The target is a STAS domain-containing protein from Streptomyces.

Target sequence: MTSPAFQDSGPGSLPVITPRGEFDYQTVPLLQTQIDAAVATHKGLILDASDITFTDSMFLTMLLATHQRSVLRIVNPSPRLARLLSLYGVDQVLHTYPTLHAAHAACRPASDPGL

Starting nanobody, numbered sequentially along the chain: QWQLVESGGGLVQAGGSLRLSCTASGFTFSDYVNAWYRQTAGNEREWVAFILNNGITIYAKSVKGRFTISRDNAKNTVYLQMNSLKPEDTAVYYCATIEDGFRDEDIFFYWGQGTPVTVSS

In silico complex, binder last:
């Protein structure tokens, strides 16, 4: 397992993290460390989920906790991740985008950035 | 046989408070994500609050700051403390427990029967 890639486009933009492979309770802690670093130095991050091949409820729990404390934009969630979001009823809470371009172009939510 | 039983609903004036309870039998809450959802007539169920396996709580925007989810593992019970109630909070409130089958890719929701809450103006 390799660490997810990190891109930093400057202090006023959202860094991009591109995790690859399978994410469950054994592998999520490494990604959590990278997310914590991004949130510590920026207002949030873009998580490019294009190369994720497996996620579970622990991964979704990490996403929800991250969303509550920062700006989180998710690109191209896998069919399984999209299914988890829908089953939990949080697909209108987490901000998902079909492409990295769309995630970069997004405006702040109007008037209220909450969960 | 797994069961979730809600209680504590009723009629309350706007600005008032209610505490909902959800007690599990046949399984242990602390192994799972626990949640409250609510449903108004003619609409889909909407999430209200989660309490995660690690104790972190997450709230829908419409209730954050007014509602508090908590869990008492010794009593196998999840609570929803609802303060500063508004007429818009009128709904049937459902307790849920969510089981993830991991590699089996099955996600199971276990629902209570619901407890109605009416907030009058």
């Amino acid at each position: 397992m390799t660490s997810p890639a990190f891109q930093d486009s400057g202090p006023g933009s959202l860094p991009v993290i591109t995790p690859r492979g399978e994410f469950d309770y054994q592998t999520v802690p490494l990604l959590q460390t990278q997310i914590d670093a991004a949130v510590a130095t920026h207002k949030g991050l873009i998580l490019d989920a294009s190369d994720i091949t497996f996620t579970d409820s622990m991964f979704l729990t990490m996403l929800l906790a991250t969303h509550q404390r920062s700006v989180l934009r998710i690109v191209n969630p896998s069919p399984r991740l999209a299914r988890l979001l829908s089953l939990y009823g949080v697909d209108q809470v987490l901000h998902t985008y079909p492409t990295l371009h769309a995630a970069h172009a997004a405006c702040r939510p109007a008037s209220d950035p909450g969960l | 046989q797994w069961q979730l039983v809600e209680s504590g609903g009723g009629l309350v004036q706007a600005g008032g408070s209610l505490r909902l309870s959800c007690t599990a039998s046949g399984f242990t809450f602390s192994d799972y994500v626990n949640a409250w959802y609510r449903q108004t007539a003619g609409n889909e169920r909407e999430w209200v609050a989660f309490i995660l396996n690690n104790g972190i709580t997450i709230y829908a925007k419409s209730v954050k700051g007014r509602f508090t989810i908590s869990r008492d593992n010794a009593k196998n019970t999840v609570y929803l403390q609802m303060n500063s109630l508004k007429p818009e909070d009128t709904a049937v409130y459902y307790c849920a427990t969510i089981e993830d089958g991991f590699r089996d890719e099955d996600i199971f929701f276990y629902w209570g029967q619901g407890t109605p809450v009416t907030v009058s103006s």

All complexes here are computer models, and every binding outcome is predicted from them rather than measured.

## Variant 1: D100R/F109Y

With D100R/F109Y in CDR3, predicted affinity falls sharply. In the starting nanobody, Asp100 hydrogen-bonds to target Ser57 and forms a salt bridge with target Arg80, while Phe109 rests against target Leu87 and Tyr88. The variant cannot be placed reliably. Repulsion between the two arginines is a plausible cause, but the added hydroxyl at 109 could contribute.

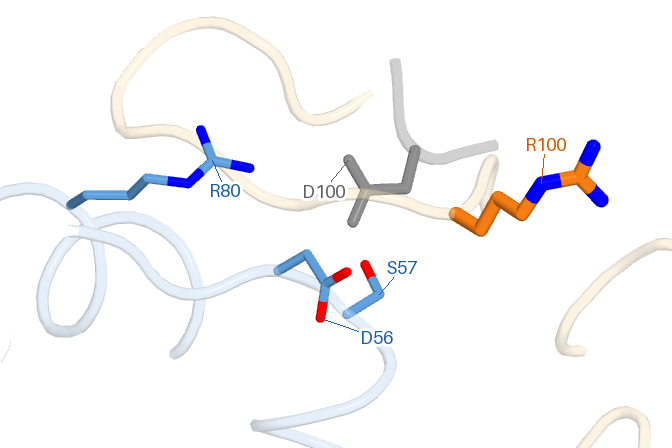
D100R overlaid on the earlier pose, with the old side chain gray, the new one orange, and target Asp56, Ser57 and Arg80 blue. Here and below, any dashes link polar atoms that lie close in one sampled model; only those that persist from model to model count as bonds in the text.

## Variant 2: Y59R/D100S

Y59R/D100S is predicted to bind more weakly than the start. Tyr59 in CDR2 only grazes target Gln68 and Leu115, whereas serine at 100 gives up the charge that pairs with target Arg80. That loss is the likelier culprit, though there is no dependable pose to check.

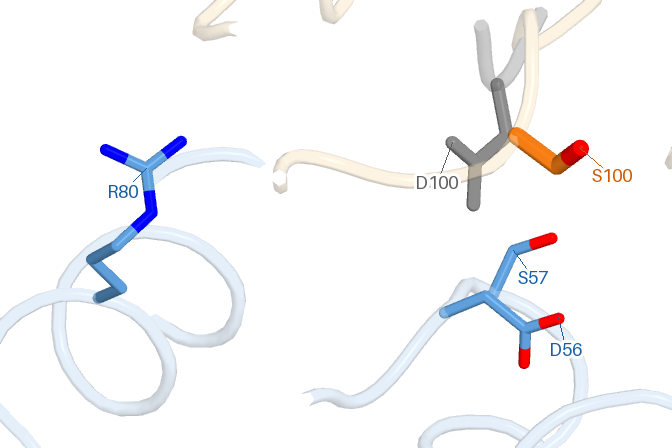
D100S beside target Asp56, Ser57 and Arg80.

## Variant 3: I98H/R103S/E105D

The CDR3 combination I98H/R103S/E105D is expected to hurt. Originally, Ile98 contacts target Tyr88, Arg103 forms salt bridges with target Glu22 and Asp24, and Glu105 lies against target Arg80. The mutations add polarity, remove a positive charge and shorten a side chain, respectively, but the resulting geometry is uncertain.

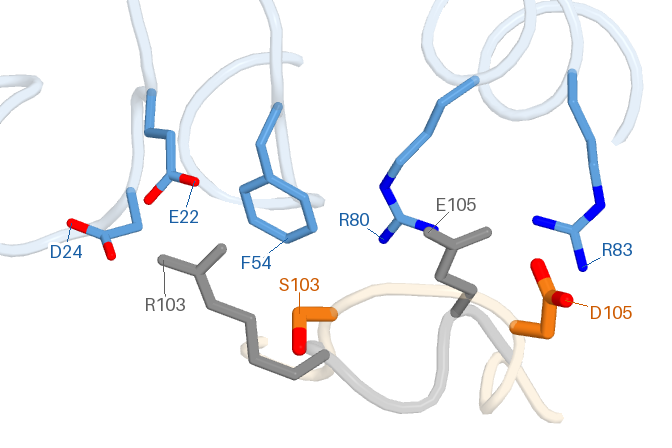
R103S and E105D overlaid on the earlier pose, with target Glu22, Asp24, Phe54, Arg80 and Arg83.

## Variant 4: R103Y/D106I

For R103Y/D106I, predicted affinity is lower. Tyrosine might preserve the packing of binder Arg103 against target Phe54, but it cannot replace the salt bridges. Binder Asp106 has no consistent contact to lose, so suspicion falls on position 103, without a trustworthy pose to confirm it.

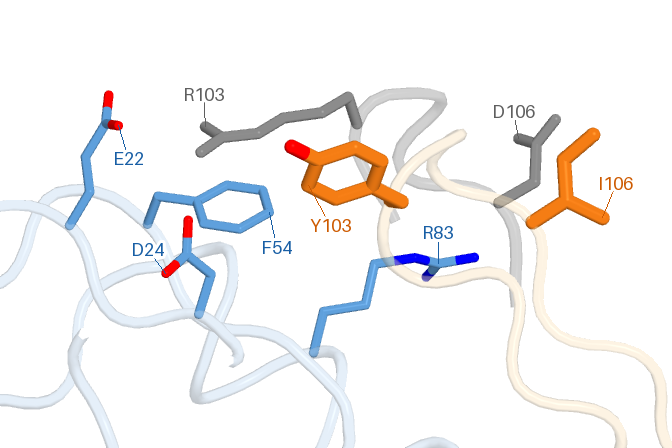
R103Y and D106I with target Glu22, Asp24, Phe54 and Arg83.

## Variant 5: T57S/I58N/E105M

T57S/I58N/E105M is predicted to be deleterious. In the starting CDR2, Thr57 hardly reaches the target, while Ile58 sits against target Leu64 and Gln68. Asparagine may suit that partly hydrophobic surface less well, and methionine at 105 removes a negative charge beside target Arg80. The variant's placement is unresolved, so both explanations are tentative.

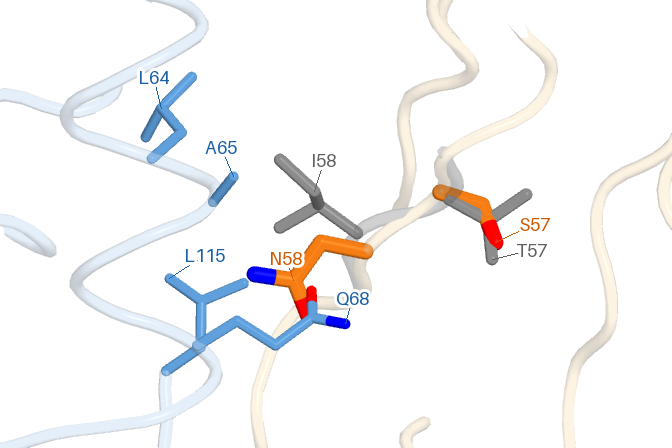
I58N and T57S overlaid on the earlier pose, near target Leu64, Ala65, Gln68 and Leu115.

## Variant 6: F50P/I58D/D100G

F50P/I58D/D100G is predicted to bind far more weakly. It replaces two hydrophobic CDR2 residues that touch target Leu64, including the ring that also meets target Tyr88, and deletes the CDR3 side chain paired with target Arg80. Proline may also distort the backbone. No reliable pose emerges, and the start remains the current lead.

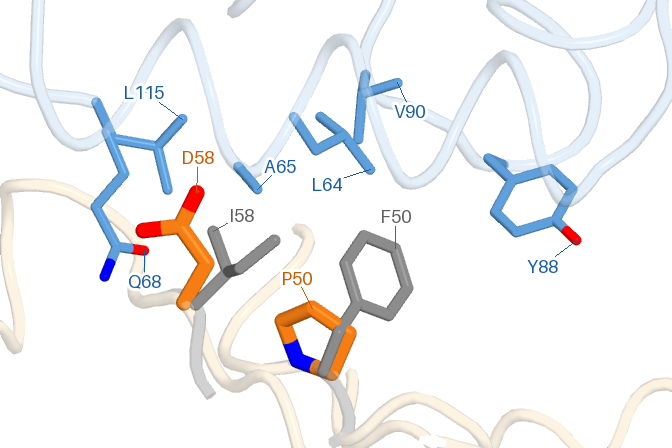
I58D and F50P overlaid on the earlier pose, with target residues including Leu64, Gln68 and Tyr88.

## Variant 7: F102S/F109V

With F102S/F109V in CDR3, predicted affinity rises, making this the current lead. Ser102 gives up the ring's contact with target Asp56, and Val109 keeps target Leu87 but loses Tyr88. These local losses do not explain the gain, which may come from a shift in pose. Binder Glu44 now hydrogen-bonds to target Gln92, and binder Trp47 and Leu52 reach target Leu64 and Met58, respectively.

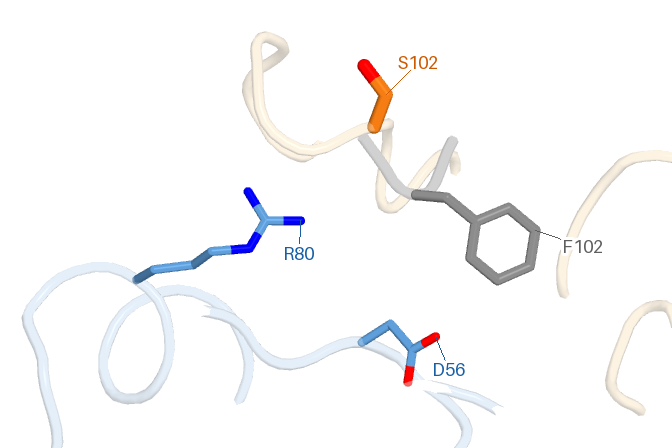
F102S near target Asp56 and Arg80.

## Variant 8: L52F

L52F in CDR2 is predicted to bind more tightly and is carried forward. Where leucine touched target Met58, phenylalanine settles among target Leu60, Leu64, Tyr88 and Val90, a hydrophobic patch spanning two helices that the larger ring probably fills better.

The pose shifts again, bringing binder Asn53 and Asn54 to target Thr61 and binder Trp47 to target Gly89. In exchange, framework Tyr37 and Glu44 lose their hydrogen bonds to the target.

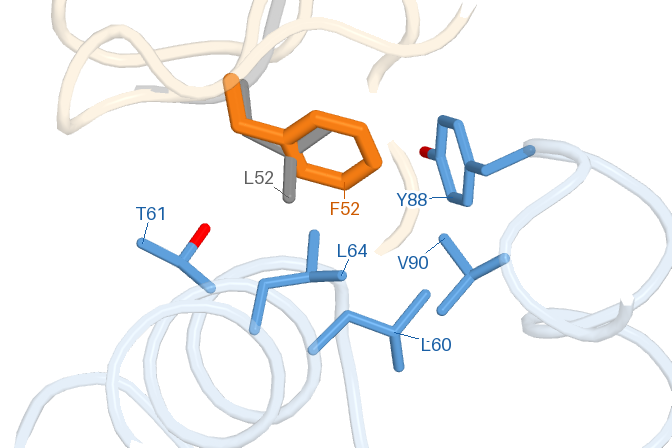
L52F among target Leu60, Thr61, Leu64, Tyr88 and Val90, with the old binder superimposed on the new pose.

## Variant 9: N54D/G101S/R103S

N54D/G101S/R103S is expected to hurt badly. In CDR3, Ser103 loses the salt bridges to target Glu22 and Asp24, and Ser101 finds no lasting partner. In CDR2, Asp54 only brushes target Thr61, and neighboring Asn53 loses its hydrogen bond there. Weakening both loops together may account for the size of the drop.

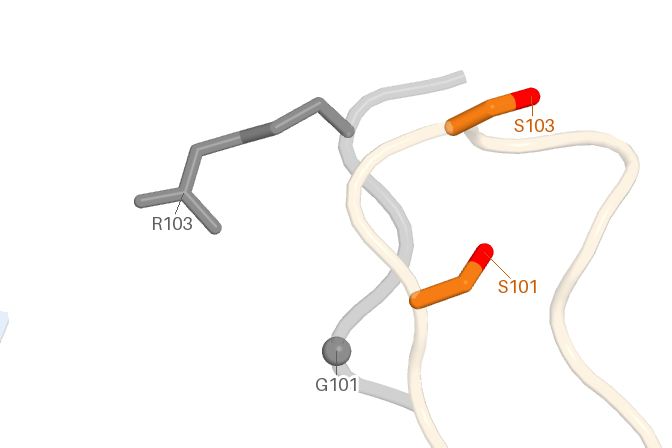
R103S and G101S, with the old binder superimposed on the new pose and no target residue close enough to draw.

## Variant 10: G101F

G101F is predicted to be neutral, so the current lead keeps its glycine. That CDR3 residue skims target Phe54 and Asp56, whereas the ring leans on Asp56. An aromatic side chain probably gains little from a charged partner.

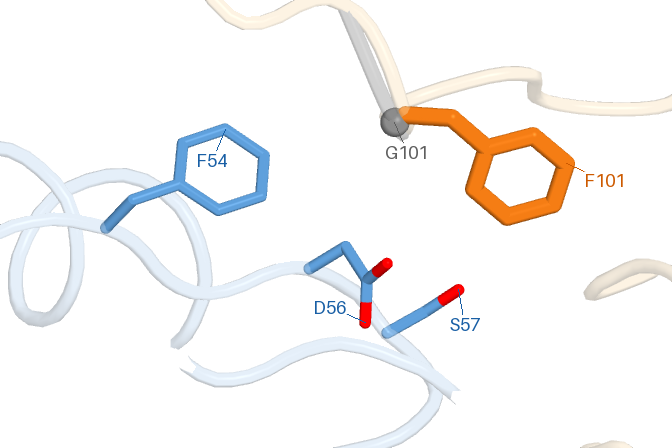
G101F beside target Phe54, Asp56 and Ser57.

## Variant 11: S102D

After S102D, predicted affinity falls. Both side chains make only marginal contact with target Phe54 and Arg80. Elsewhere, binder Glu105 loses its packing against target Arg80, while binder Arg103 gains some against target Glu22. Another negative charge might unsettle this acidic loop, but the contacts offer no clear explanation.

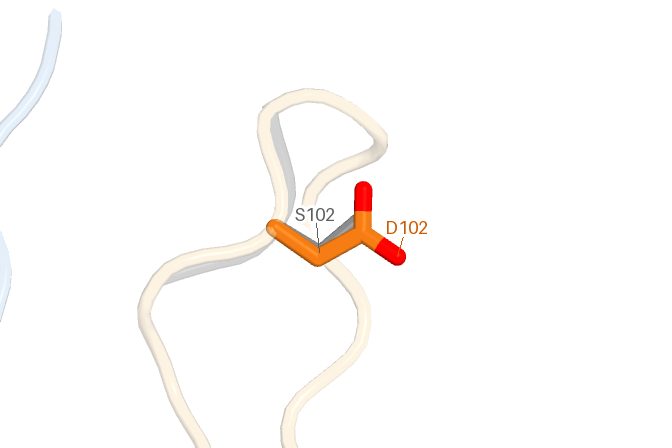
S102D, with no target residue near enough to show.

## Variant 12: F52M/Y59R

F52M/Y59R in CDR2 gives much lower predicted affinity. Met52 abandons the hydrophobic patch for target Ser57, and the binder shifts, losing its asparagine contacts with target Thr61. Arg59 gains a backbone hydrogen bond to target Gln68, and the framework hydrogen bonds return, apparently without compensating. Losing the ring is the likely problem, although it is not tested alone.

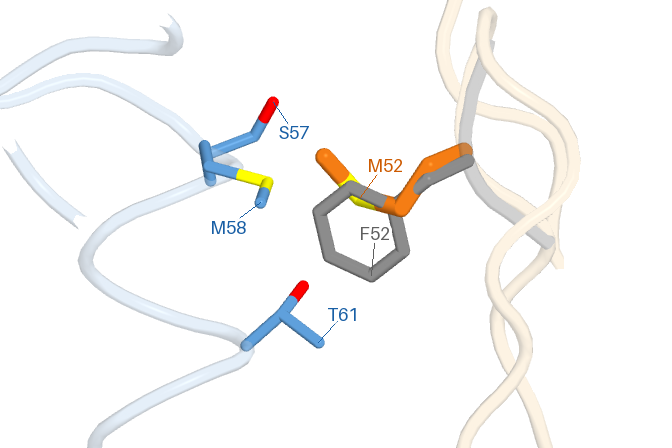
F52M with target Ser57, Met58 and Thr61, the old binder superimposed on the new pose.

## Variant 13: F50L

F50L is predicted to be strongly deleterious. This CDR2 position still contacts target Tyr88, but its neighbors rearrange. Binder Phe52 trades target Val90 for Ser57 and Thr61, binder Asn53 loses its hydrogen bond to target Thr61, and binder Ile56 leaves target Leu64. This suggests that the ring at 50 helps position the rest of the loop.

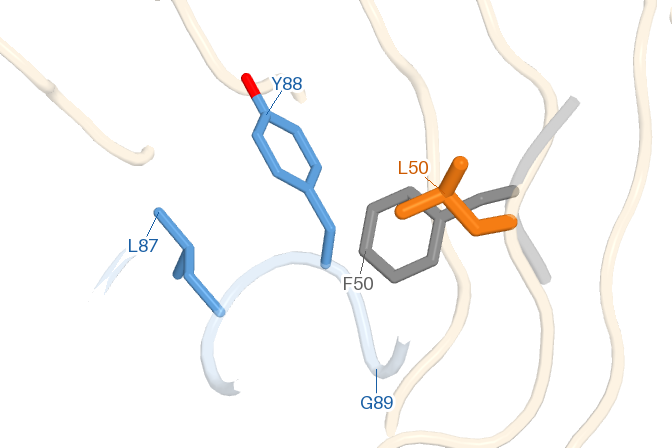
F50L next to target Leu87, Tyr88 and Gly89.

## Variant 14: R103S

R103S alone is predicted to bind more weakly. Serine keeps neither the salt bridges to target Glu22 and Asp24 nor the packing against target Phe54. Backbone hydrogen bonds linking binder Asp100 and Glu105 to target Arg80 and Arg83 also disappear, so the arginine seems both to match an acidic patch and to steady CDR3.

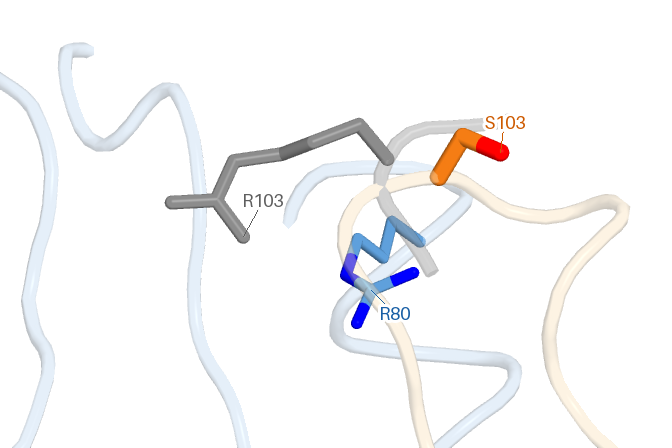
R103S with target Arg80, the old binder superimposed on the new pose.

## Variant 15: G101F/S102F/V109F

G101F/S102F/V109F in CDR3 is predicted to be beneficial and becomes the current lead. Phe109 reaches target Leu87, which valine no longer touches consistently in this pose. Phe101 rests on target Asp56, and Phe102 stays peripheral. Since G101F alone is predicted to be neutral, the recovered hydrophobic contact is an appealing explanation, but no variant isolates it.

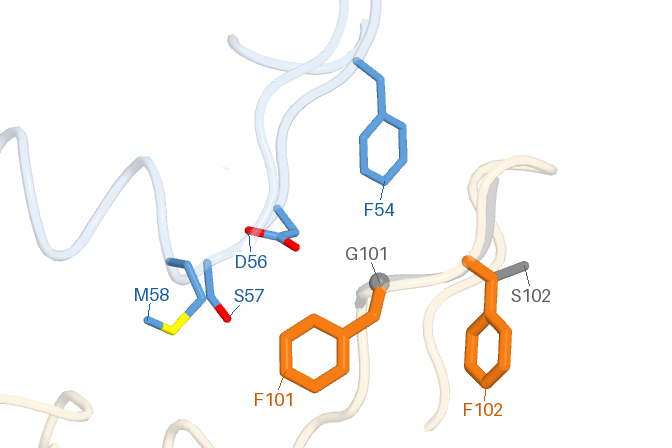
G101F and S102F near target Phe54, Asp56, Ser57 and Met58.

## Variant 16: N53E/F101G/R103S

With N53E/F101G/R103S, predicted affinity is lower, and the current lead stands. Glu53 in CDR2 keeps the hydrogen bond to target Thr61, adds one to target Ser57 and touches target Met58. However, CDR3 loses the Phe101 contact, the Arg103 salt bridges and nearby backbone hydrogen bonds. The resemblance to R103S alone suggests that this mutation outweighs any gain.

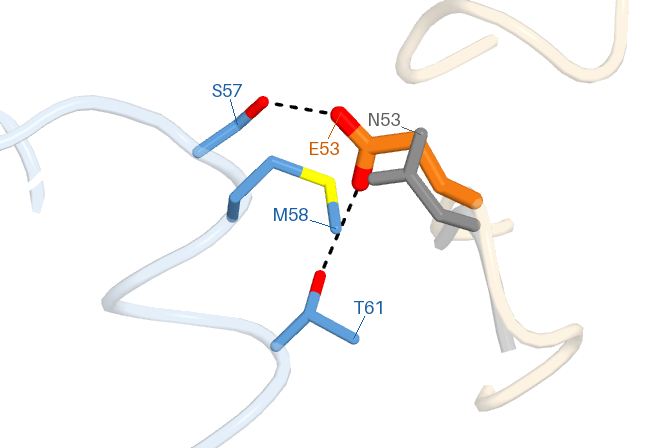
N53E beside target Ser57, Met58 and Thr61.

## What the predictions favor

The best design overall is variant 15: QWQLVESGGGLVQAGGSLRLSCTASGFTFSDYVNAWYRQTAGNEREWVAFIFNNGITIYAKSVKGRFTISRDNAKNTVYLQMNSLKPEDTAVYYCATIEDFFRDEDIFFYWGQGTPVTVSS

Its predicted affinity is much higher than the start's, and its interface is modeled with confidence. The net mutations are just L52F/G101F, because positions 102 and 109 return to phenylalanine.

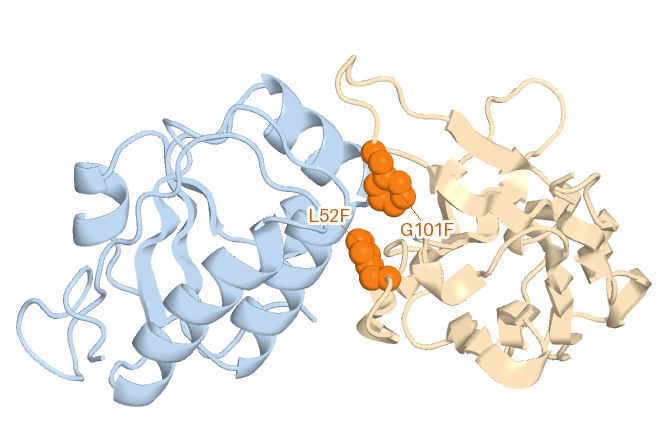
The final complex, with the target pale blue, the binder pale orange and side chains that differ from the start as orange spheres.

The predictions favor aromatic rings at binder positions 50 and 52, facing the target's hydrophobic surface around Leu64, Tyr88 and Val90. Leucine fares worse at either. Binder Val33, Ile56, Ile98, Ile107 and Phe109 extend the nonpolar contact, and binder Asn53 hydrogen-bonds to target Thr61, though none of these is tested singly.

On the polar side, the models prefer arginine at 103 for target Glu22 and Asp24. They also appear to want aspartate at 100, hydrogen-bonded to target Ser57 and Tyr88, although that evidence comes only from combined mutations.

The changes to avoid are shrinking the CDR2 rings, removing the positive charge at 103 and placing aspartate at 102. Positions 101 and 109 look more tolerant, and the preferred size at 109 may depend on the pose.